# Side-chain swaps in a minibinder against bacterial acyl carrier protein

Target, a bacterial acyl carrier protein: MDLEKFKEIVVERLGVDPNEITDDASFVDDLGADSLDTVELVMAFEEEFGIEIPDEDAEQLTSVGKAKEYLQKRLAQ

Starting design, a 71-residue minibinder: SPELKREIAYYEDLVARFIAPIEESSELLAQAIAAGDEPETRLHARKVKLYNKHIPGPIAELIALRKEAGQ

Folding the sequences together gives this model.
């Protein structure tokens, strides 16, 4: 997975400093995402990585580390 | 109460911010269909679908808060 593109998406969608993007950072609690931001973030990941993320999977992508792990697994298949 | 008013304002803003991309994606979908652009049609149709799937939660919260406030 292109980790730099993943990071760029998070920066662009949430308007955060790249240094705030640590694996344990919560999108909502630490990076300031609201429910609209989380929907748009998932859509941006789908478009960039060419996958469709089912809603039940998207609900688990609550932190940077969880999102990275998920995308890495999906792209290795 | 002041706290209830702040919660109502929060959800009013969130709902309004959901509506804008729904309108934009719906317009782009119509344009893509008219142009026969199948990749763009699929892209914007998915966006419209996802926005519409997720906006009911904020709307339901707003309705419940307004009812509590007597609005």
């Amino acid at each position: 997975m292109d980790l730099e593109k993943f990071k760029e998406i998070v920066v662009e969608r949430l308007g955060v400093d790249p240094n705030e993007i640590t694996d344990d950072a919560s999108f909502v609690d630490d990076l300031g995402a609201d429910s609209l931001d989380t929907v748009e973030l998932v859509m941006a990941f789908e478009e960039e990585f060419g996958i469709e993320i089912p809603d039940e999977d998207a609900e688990q992508l609550t932190s940077v580390g969880k999102a990275k792990e998920y995308l890495q697994k999906r792209l290795a298949q | 109460s002041p706290e209830l008013k702040r919660e109502i304002a929060y959800y009013e803003d969130l709902v309004a911010r959901f509506i804008a991309p729904i309108e934009e994606s719906s317009e782009l979908l119509a344009q893509a269909i008219a142009a026969g652009d199948e990749p763009e049609t699929r892209l914007h149709a998915r966006k419209v679908k996802l926005y519409n799937k997720h906006i009911p939660g904020p709307i339901a919260e707003l309705i419940a808060l307004r009812k509590e406030a007597g609005q």

The site on the target combines hydrophobic and acidic side chains. Its helices contribute the nonpolar L36, V39 and M43, the small polar S35, and the acidic E40, E46, E47 and D55, while its loops add D34, E52 and I53. Below, target residues are always labelled as such, and all others belong to the binder.

The starting design meets this surface with two helices. On helix 1, R17 and F18 face the stretch from target D34 to L36. On helix 2, R46, K47 and K53 pair with target carboxylates, L50 and H54 meet hydrophobic side chains, and Y51 lies across target L36, E40 and M43.

All structures and binding outcomes here are computational predictions, and none has been measured.

## Round 1: F18T and K47Y

F18T replaces a ring that rests on target S35 and L36, and K47Y replaces a lysine that lies against target M43 and forms a salt bridge with target E47. Predicted binding drops.

T18 only grazes target L36, although L14 and H54 gain contacts nearby. Y47 stays against target M43 and hydrogen-bonds to target E47. Either the smaller side chain at 18 or the lost charge at 47 could be responsible. The starting design is retained.

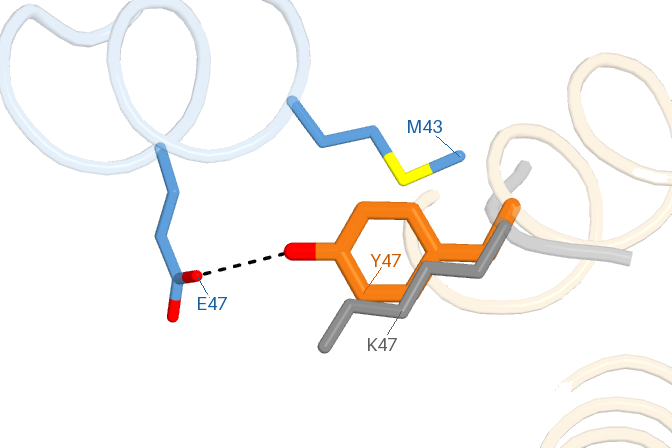
K47Y beside target M43 and E47, with the old side chain in gray, the new one in orange and target residues in blue. Throughout, dashed lines are the polar contacts of just the one model drawn; the text counts only contacts that most of the models share.

## Round 2: R17M

R17M removes the helix 1 arginine that forms a salt bridge with target D34. With this swap, the binder is expected to bind much less tightly.

M17 settles against target L36 but has no charge to offer the aspartate. Hydrophobic contact appears to be a poor substitute for the ion pair, and the swap is dropped.

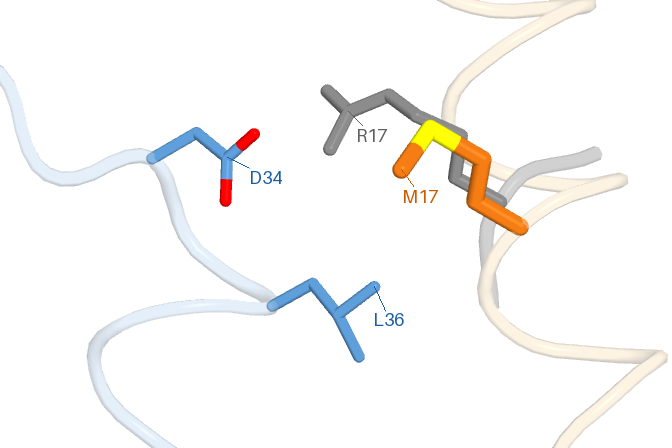
R17M with target D34 and L36.

## Round 3: R46N and H54D

R46N replaces an arginine that bridges target E46 and E52, while H54D replaces a histidine resting on target V39. This variant is predicted to bind far less tightly than the best design so far.

N46 keeps only a hydrogen bond to target E46. D54 still touches target V39, as F18 now does, but K53 loses its salt bridge with target D55. Removing a positive charge and adding a negative one probably suits this acidic surface poorly, though the two effects cannot be separated. Neither swap is kept.

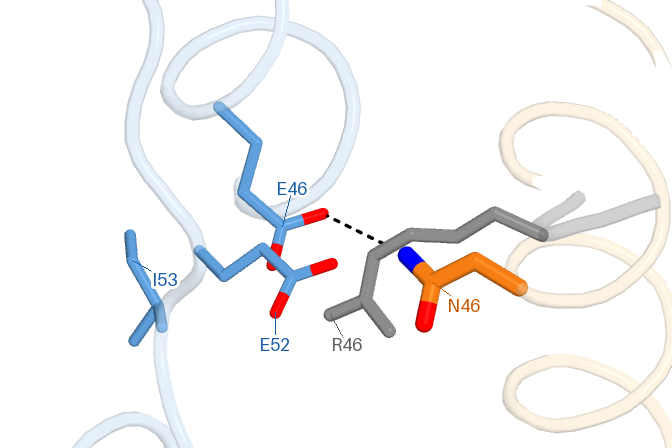
R46N with target E46, E52 and I53.

## Round 4: R17Y

R17Y puts an aromatic ring in place of the arginine paired with target D34. Modelled binding falls sharply.

The variant cannot be placed reliably on the target, so the contacts of Y17 are unknown. A neutral tyrosine cannot reproduce the salt bridge, which is a plausible cause. R17 stays.

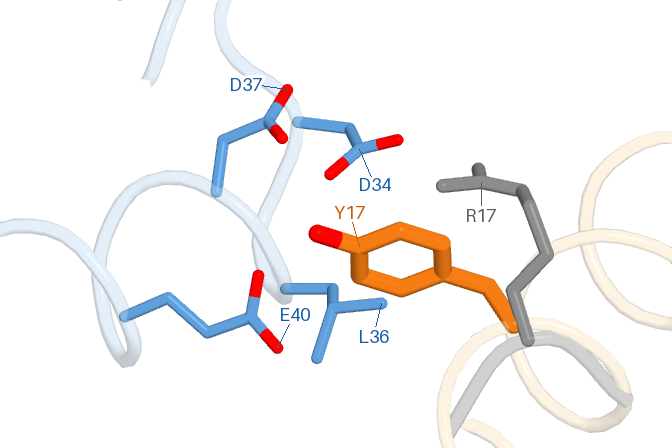
R17Y, laid onto the earlier design's pose, with target D34, L36, D37 and E40.

## Round 5: R46N and H54Y

R46N takes away the partner of target E46 and E52, and H54Y enlarges the ring that meets target V39. With both swaps, the binder is expected to bind much more weakly.

Here N46 makes no lasting contact with the target, while Y54 remains on target V39. The missing salt bridges are a likely cost, but the bulkier ring may also contribute. The pair is set aside.

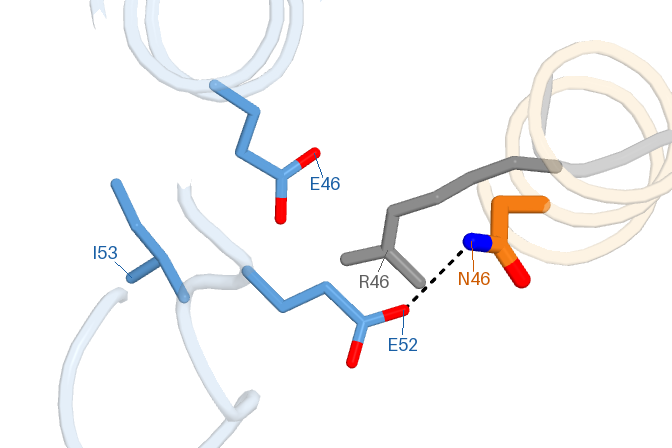
R46N near target E46, E52 and I53.

## Round 6: L14R

L14R changes a helix 1 leucine in light contact with target D34, S35 and L36. Taken alone, this swap is predicted to leave binding far weaker than in the best design so far.

No dependable binding pose emerges. One possibility is that a long, charged side chain fits badly where leucine approaches target L36, even with an aspartate close by. L14 is retained.

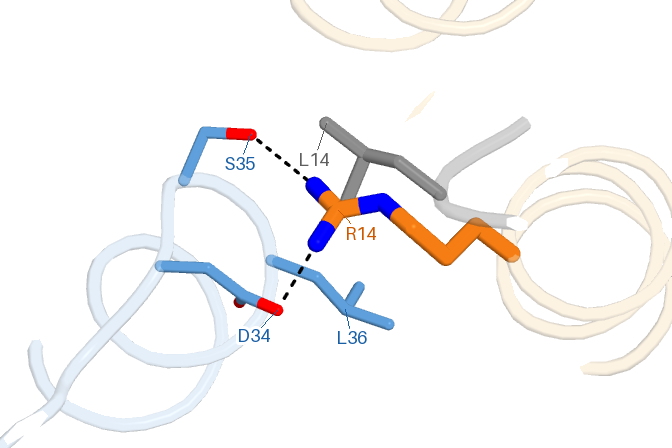
L14R with target D34, S35 and L36.

## Round 7: P58Q

P58Q replaces a helix 2 proline that just reaches target S35. Computed binding drops steeply.

Q58 gains a hydrogen bond to target S35, so the contacts do not explain the loss. Proline restricts the backbone and may help shape this part of the helix, but that is conjecture. The swap is not carried forward.

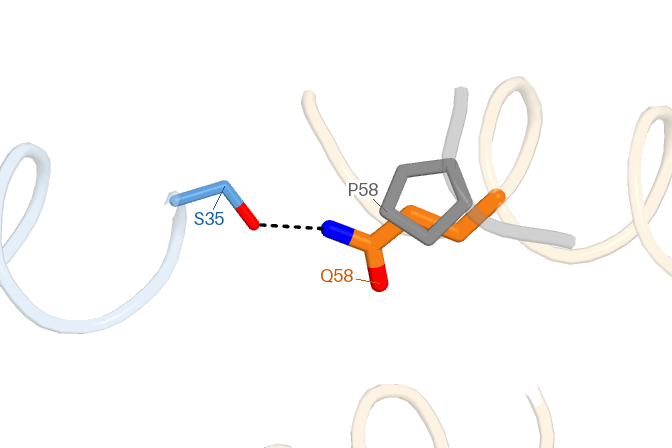
P58Q with target S35.

## Round 8: L50N

L50N puts a polar amide in place of a leucine lying against target M43. With this swap, the binder is expected to bind about as tightly as before.

N50 maintains the contact with target M43, which suggests that the position does not depend on a strongly hydrophobic side chain. The best design so far keeps L50.

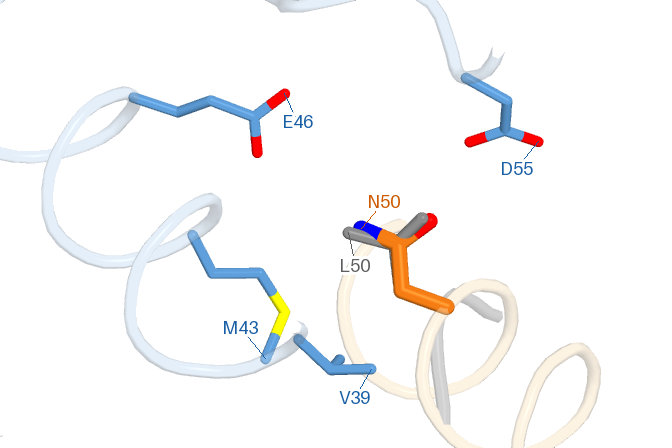
L50N with target V39, M43, E46 and D55.

## Round 9: E23D and R46Y

E23D shortens a helix 1 residue that has no consistent target contact, and R46Y replaces the arginine paired with target E46 and E52. The variant is predicted to bind less tightly than the best design so far.

D23 remains out of contact. Y46 leans on target E46 and hydrogen-bonds to it but does not engage target E52, while L50 picks up target V39. Loss of the salt bridges is the likelier cause, although neither swap is tested alone. Both are dropped.

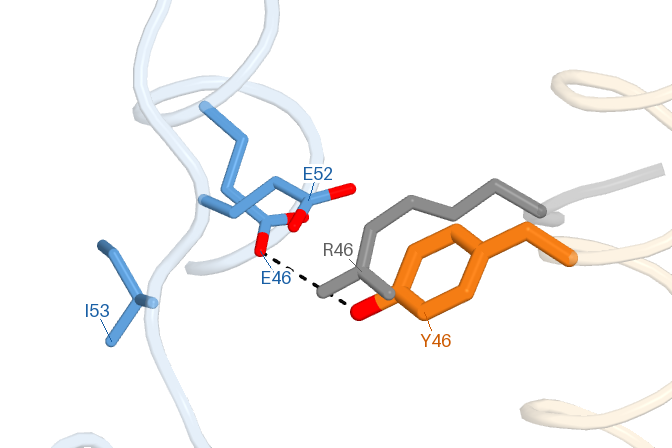
R46Y with target E46, E52 and I53.

## Round 10: R17L and F18I

R17L and F18I place branched aliphatic side chains where arginine pairs with target D34 and phenylalanine covers target S35 and L36. Predicted binding declines greatly.

The modelled complex is too uncertain for contacts to be assigned to either residue. Giving up the charge and the ring together may leave helix 1 with little hold on the target. The starting design stands.

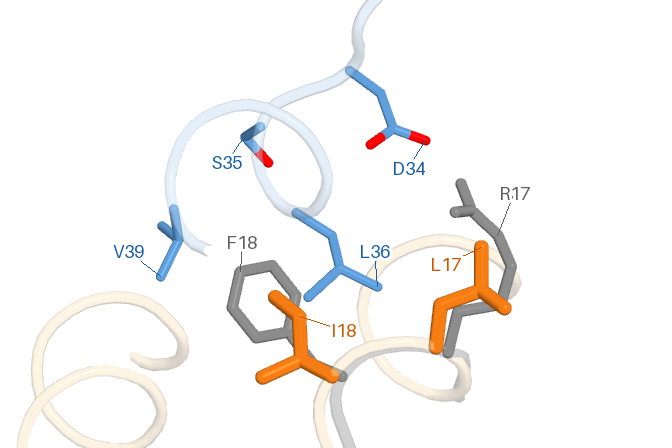
R17L and F18I, laid onto the earlier design's pose, with target D34, S35, L36 and V39.

## Round 11: R17K and F18W

R17K changes the basic residue facing target D34, and F18W enlarges the ring over target S35 and L36. With this pair, the binder is expected to bind far less tightly.

K17 still forms the salt bridge. W18 contacts target L36 and V39, leaving target S35, and P21 now meets target L36. A positive charge at 17 thus seems insufficient in this setting: arginine's broad guanidinium group may matter, or the larger indole may shift helix 1. Neither swap is adopted.

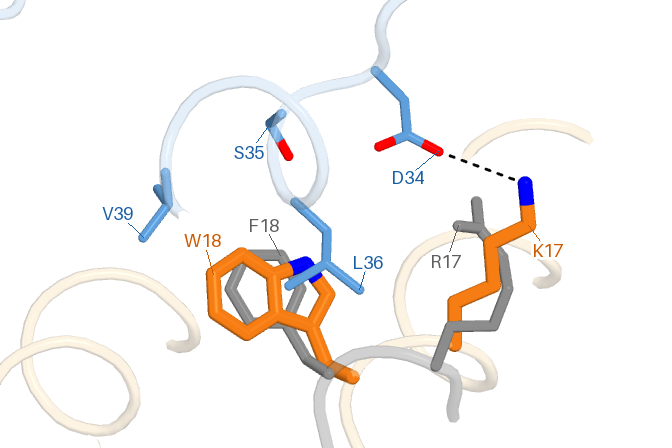
F18W and R17K with target D34, S35, L36 and V39.

## Round 12: K53L

K53L replaces a helix 2 lysine that lies along target D55 and forms a salt bridge with it. Taken alone, the K53L variant is predicted to bind more tightly than the best design so far.

L53 only brushes target D55, so the contacts do not account for the gain. An exposed salt bridge can be worth little in water, and leucine's preference for helices may steady the binder. K53L is carried forward.

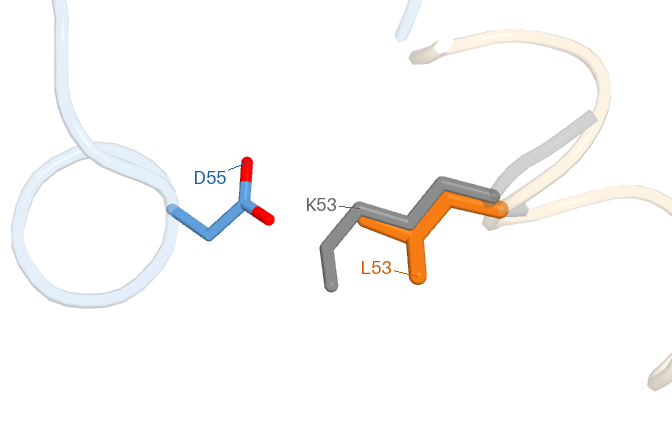
K53L with target D55.

## Round 13: A30S

A30S adds a hydroxyl to a helix 1 residue with no regular target contact. Modelled binding holds steady.

S30 does not engage the target either, which probably explains the neutral result. The best design so far keeps A30.

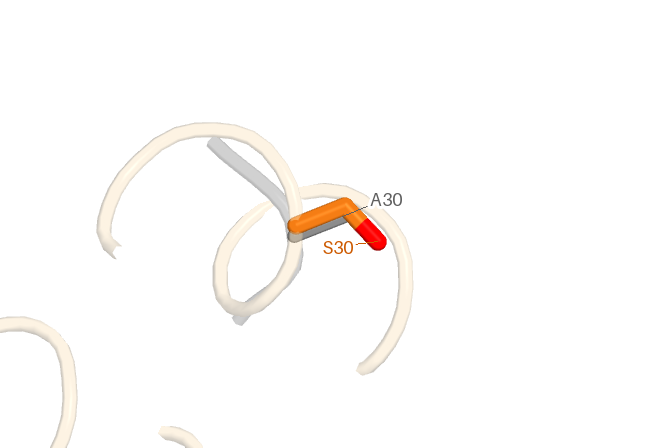
A30S, with no target residue close enough to be drawn.

## Round 14: K47H and K49M

K47H replaces the lysine that touches target M43 and pairs with target E47, and K49M replaces one with no stable partner on the target. With these swaps, the binder is expected to bind more tightly.

H47 rests on target M43 and hydrogen-bonds to target E47, while M49 stays out of contact. Elsewhere, R46 adds close contact with target E46, H54 gains a hydrogen bond to target D55, and L50 leaves target M43. Helix 2 may be seated more favorably, though neither swap can be credited alone. Both join K53L in the best design so far.

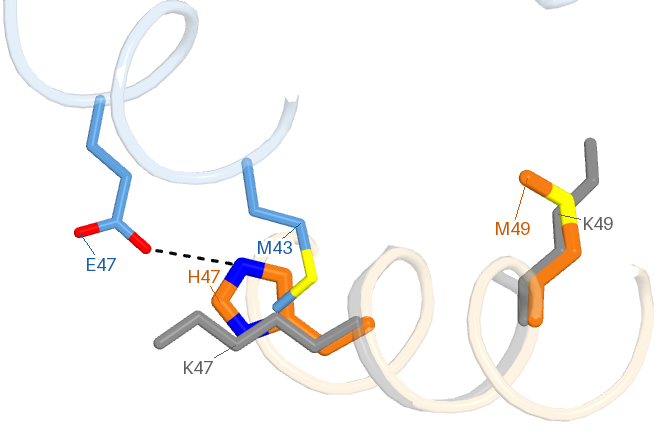
K47H and K49M with target M43 and E47.

## Round 15: P21A

P21A replaces a proline within helix 1 that makes glancing contact with target E40. As modelled, this variant may well bind more tightly than the best design so far.

A21 touches target E40 just as lightly, so the contacts offer no explanation. Alanine restores the backbone NH that proline lacks, and may stabilize the helix presenting R17 and F18. P21A is carried forward.

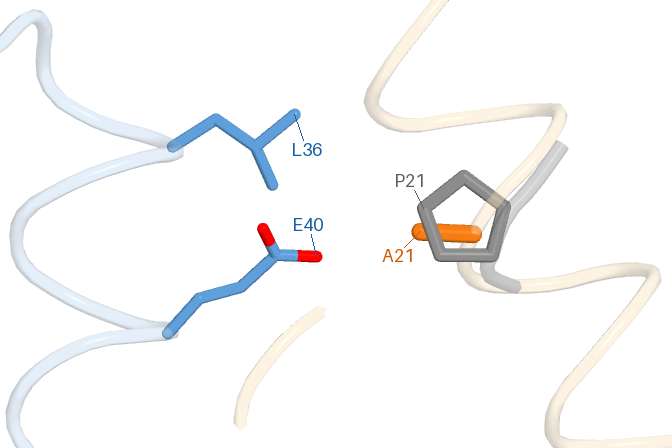
P21A with target L36 and E40.

## Round 16: L43K

L43K introduces a positive charge where a helix 2 leucine lies against target E47. Computed binding is essentially unchanged.

K43 forms a salt bridge with target E47, while H47 loses its hydrogen bond to that same glutamate. The binder appears to trade one polar interaction for another, and L43 is retained.

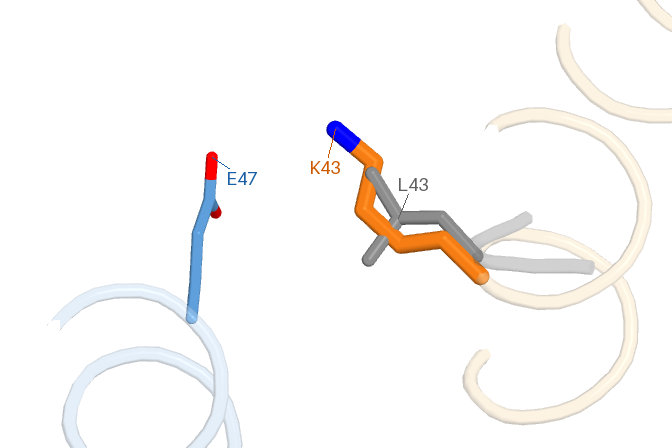
L43K with target E47.

## Round 17: H54Y

H54Y, now on its own, replaces the histidine that sits on target V39 and hydrogen-bonds to target D55. With this swap, the binder is expected to bind much less tightly.

Y54 keeps the valine contact but loses the hydrogen bond. Further along the helix, R46 no longer lies closely against target E46, and H47 loses its bond to target E47. The larger ring probably disturbs the seating of helix 2, and may have contributed to the result in round 5. H54 stays.

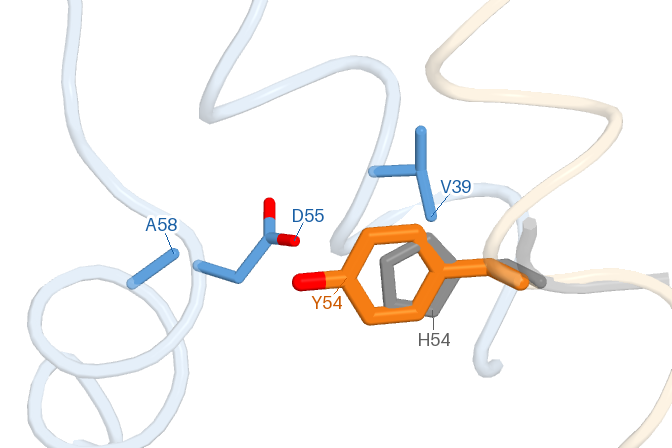
H54Y with target V39, D55 and A58.

## Round 18: A60D

A60D places a carboxylate at a helix 2 position with no persistent target contact. Taken alone, this variant is predicted to bind about as tightly as the best design so far.

D60 also stays clear of the target, suggesting that a negative charge can be tolerated away from the acidic site. The swap is not adopted.

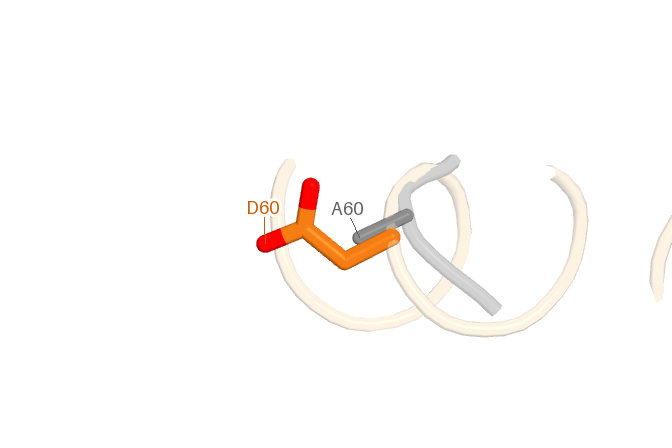
A60D, with no target residue near enough to be shown.

## Round 19: R17I and H47Y

R17I replaces the arginine that pairs with target D34 and now also touches target L36. H47Y replaces the histidine that contacts target M43 and hydrogen-bonds to target E47. Predicted binding falls by a wide margin.

I17 and Y47 preserve the hydrophobic contacts but lose both polar interactions. L50 returns to target M43, and L14 parts from target D34. The result agrees with the other replacements of R17, although the share due to H47Y is unknown. Neither swap is kept.

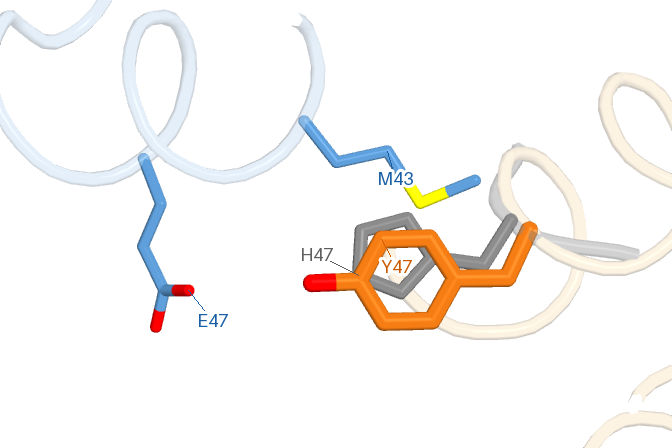
H47Y with target M43 and E47.

## The final design

The best design overall carries P21A, K47H, K49M and K53L. It is predicted to bind far better than the starting design, and its interface is modelled with confidence.

Final sequence: SPELKREIAYYEDLVARFIAAIEESSELLAQAIAAGDEPETRLHARHVMLYNLHIPGPIAELIALRKEAGQ

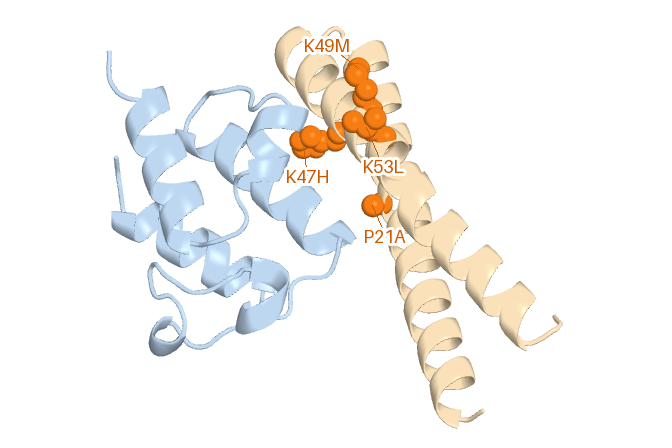
The whole final complex, with the target in pale blue, the binder in pale orange and side chains that differ from the start as orange spheres.

## What this target wants from a binder

The predictions favor arginines on the site's carboxylates, with aromatic and aliphatic side chains covering the hydrophobic patch. R17 pairs with target D34 and touches target L36, and every variant lacking it fares far worse. R46 bridges target E46 and E52 and hydrogen-bonds to the backbone of target I53. Variants lacking it also lose ground, although each carries a second swap.

L14 and F18 cover target L36, and Y51 spans target L36, V39 and M43 while hydrogen-bonding to target E40. The case for Y51 rests on contacts alone, and F18 is varied only in pairs. At 47 and 54, the favored design uses histidines, compact rings that each combine a hydrophobic contact with a hydrogen bond to a carboxylate. The predictions also favor helix-forming residues at 21 and 53, alanine and leucine here, while preferring proline to glutamine at 58.

The changes to avoid are loss of either interface arginine, arginine at 14, tyrosine at 54 and possibly aspartate there too. Positive charge is not rewarded everywhere on this acidic target: a new salt bridge from position 43 brings no predicted gain, and the design improves when leucine replaces the bridging lysine at 53.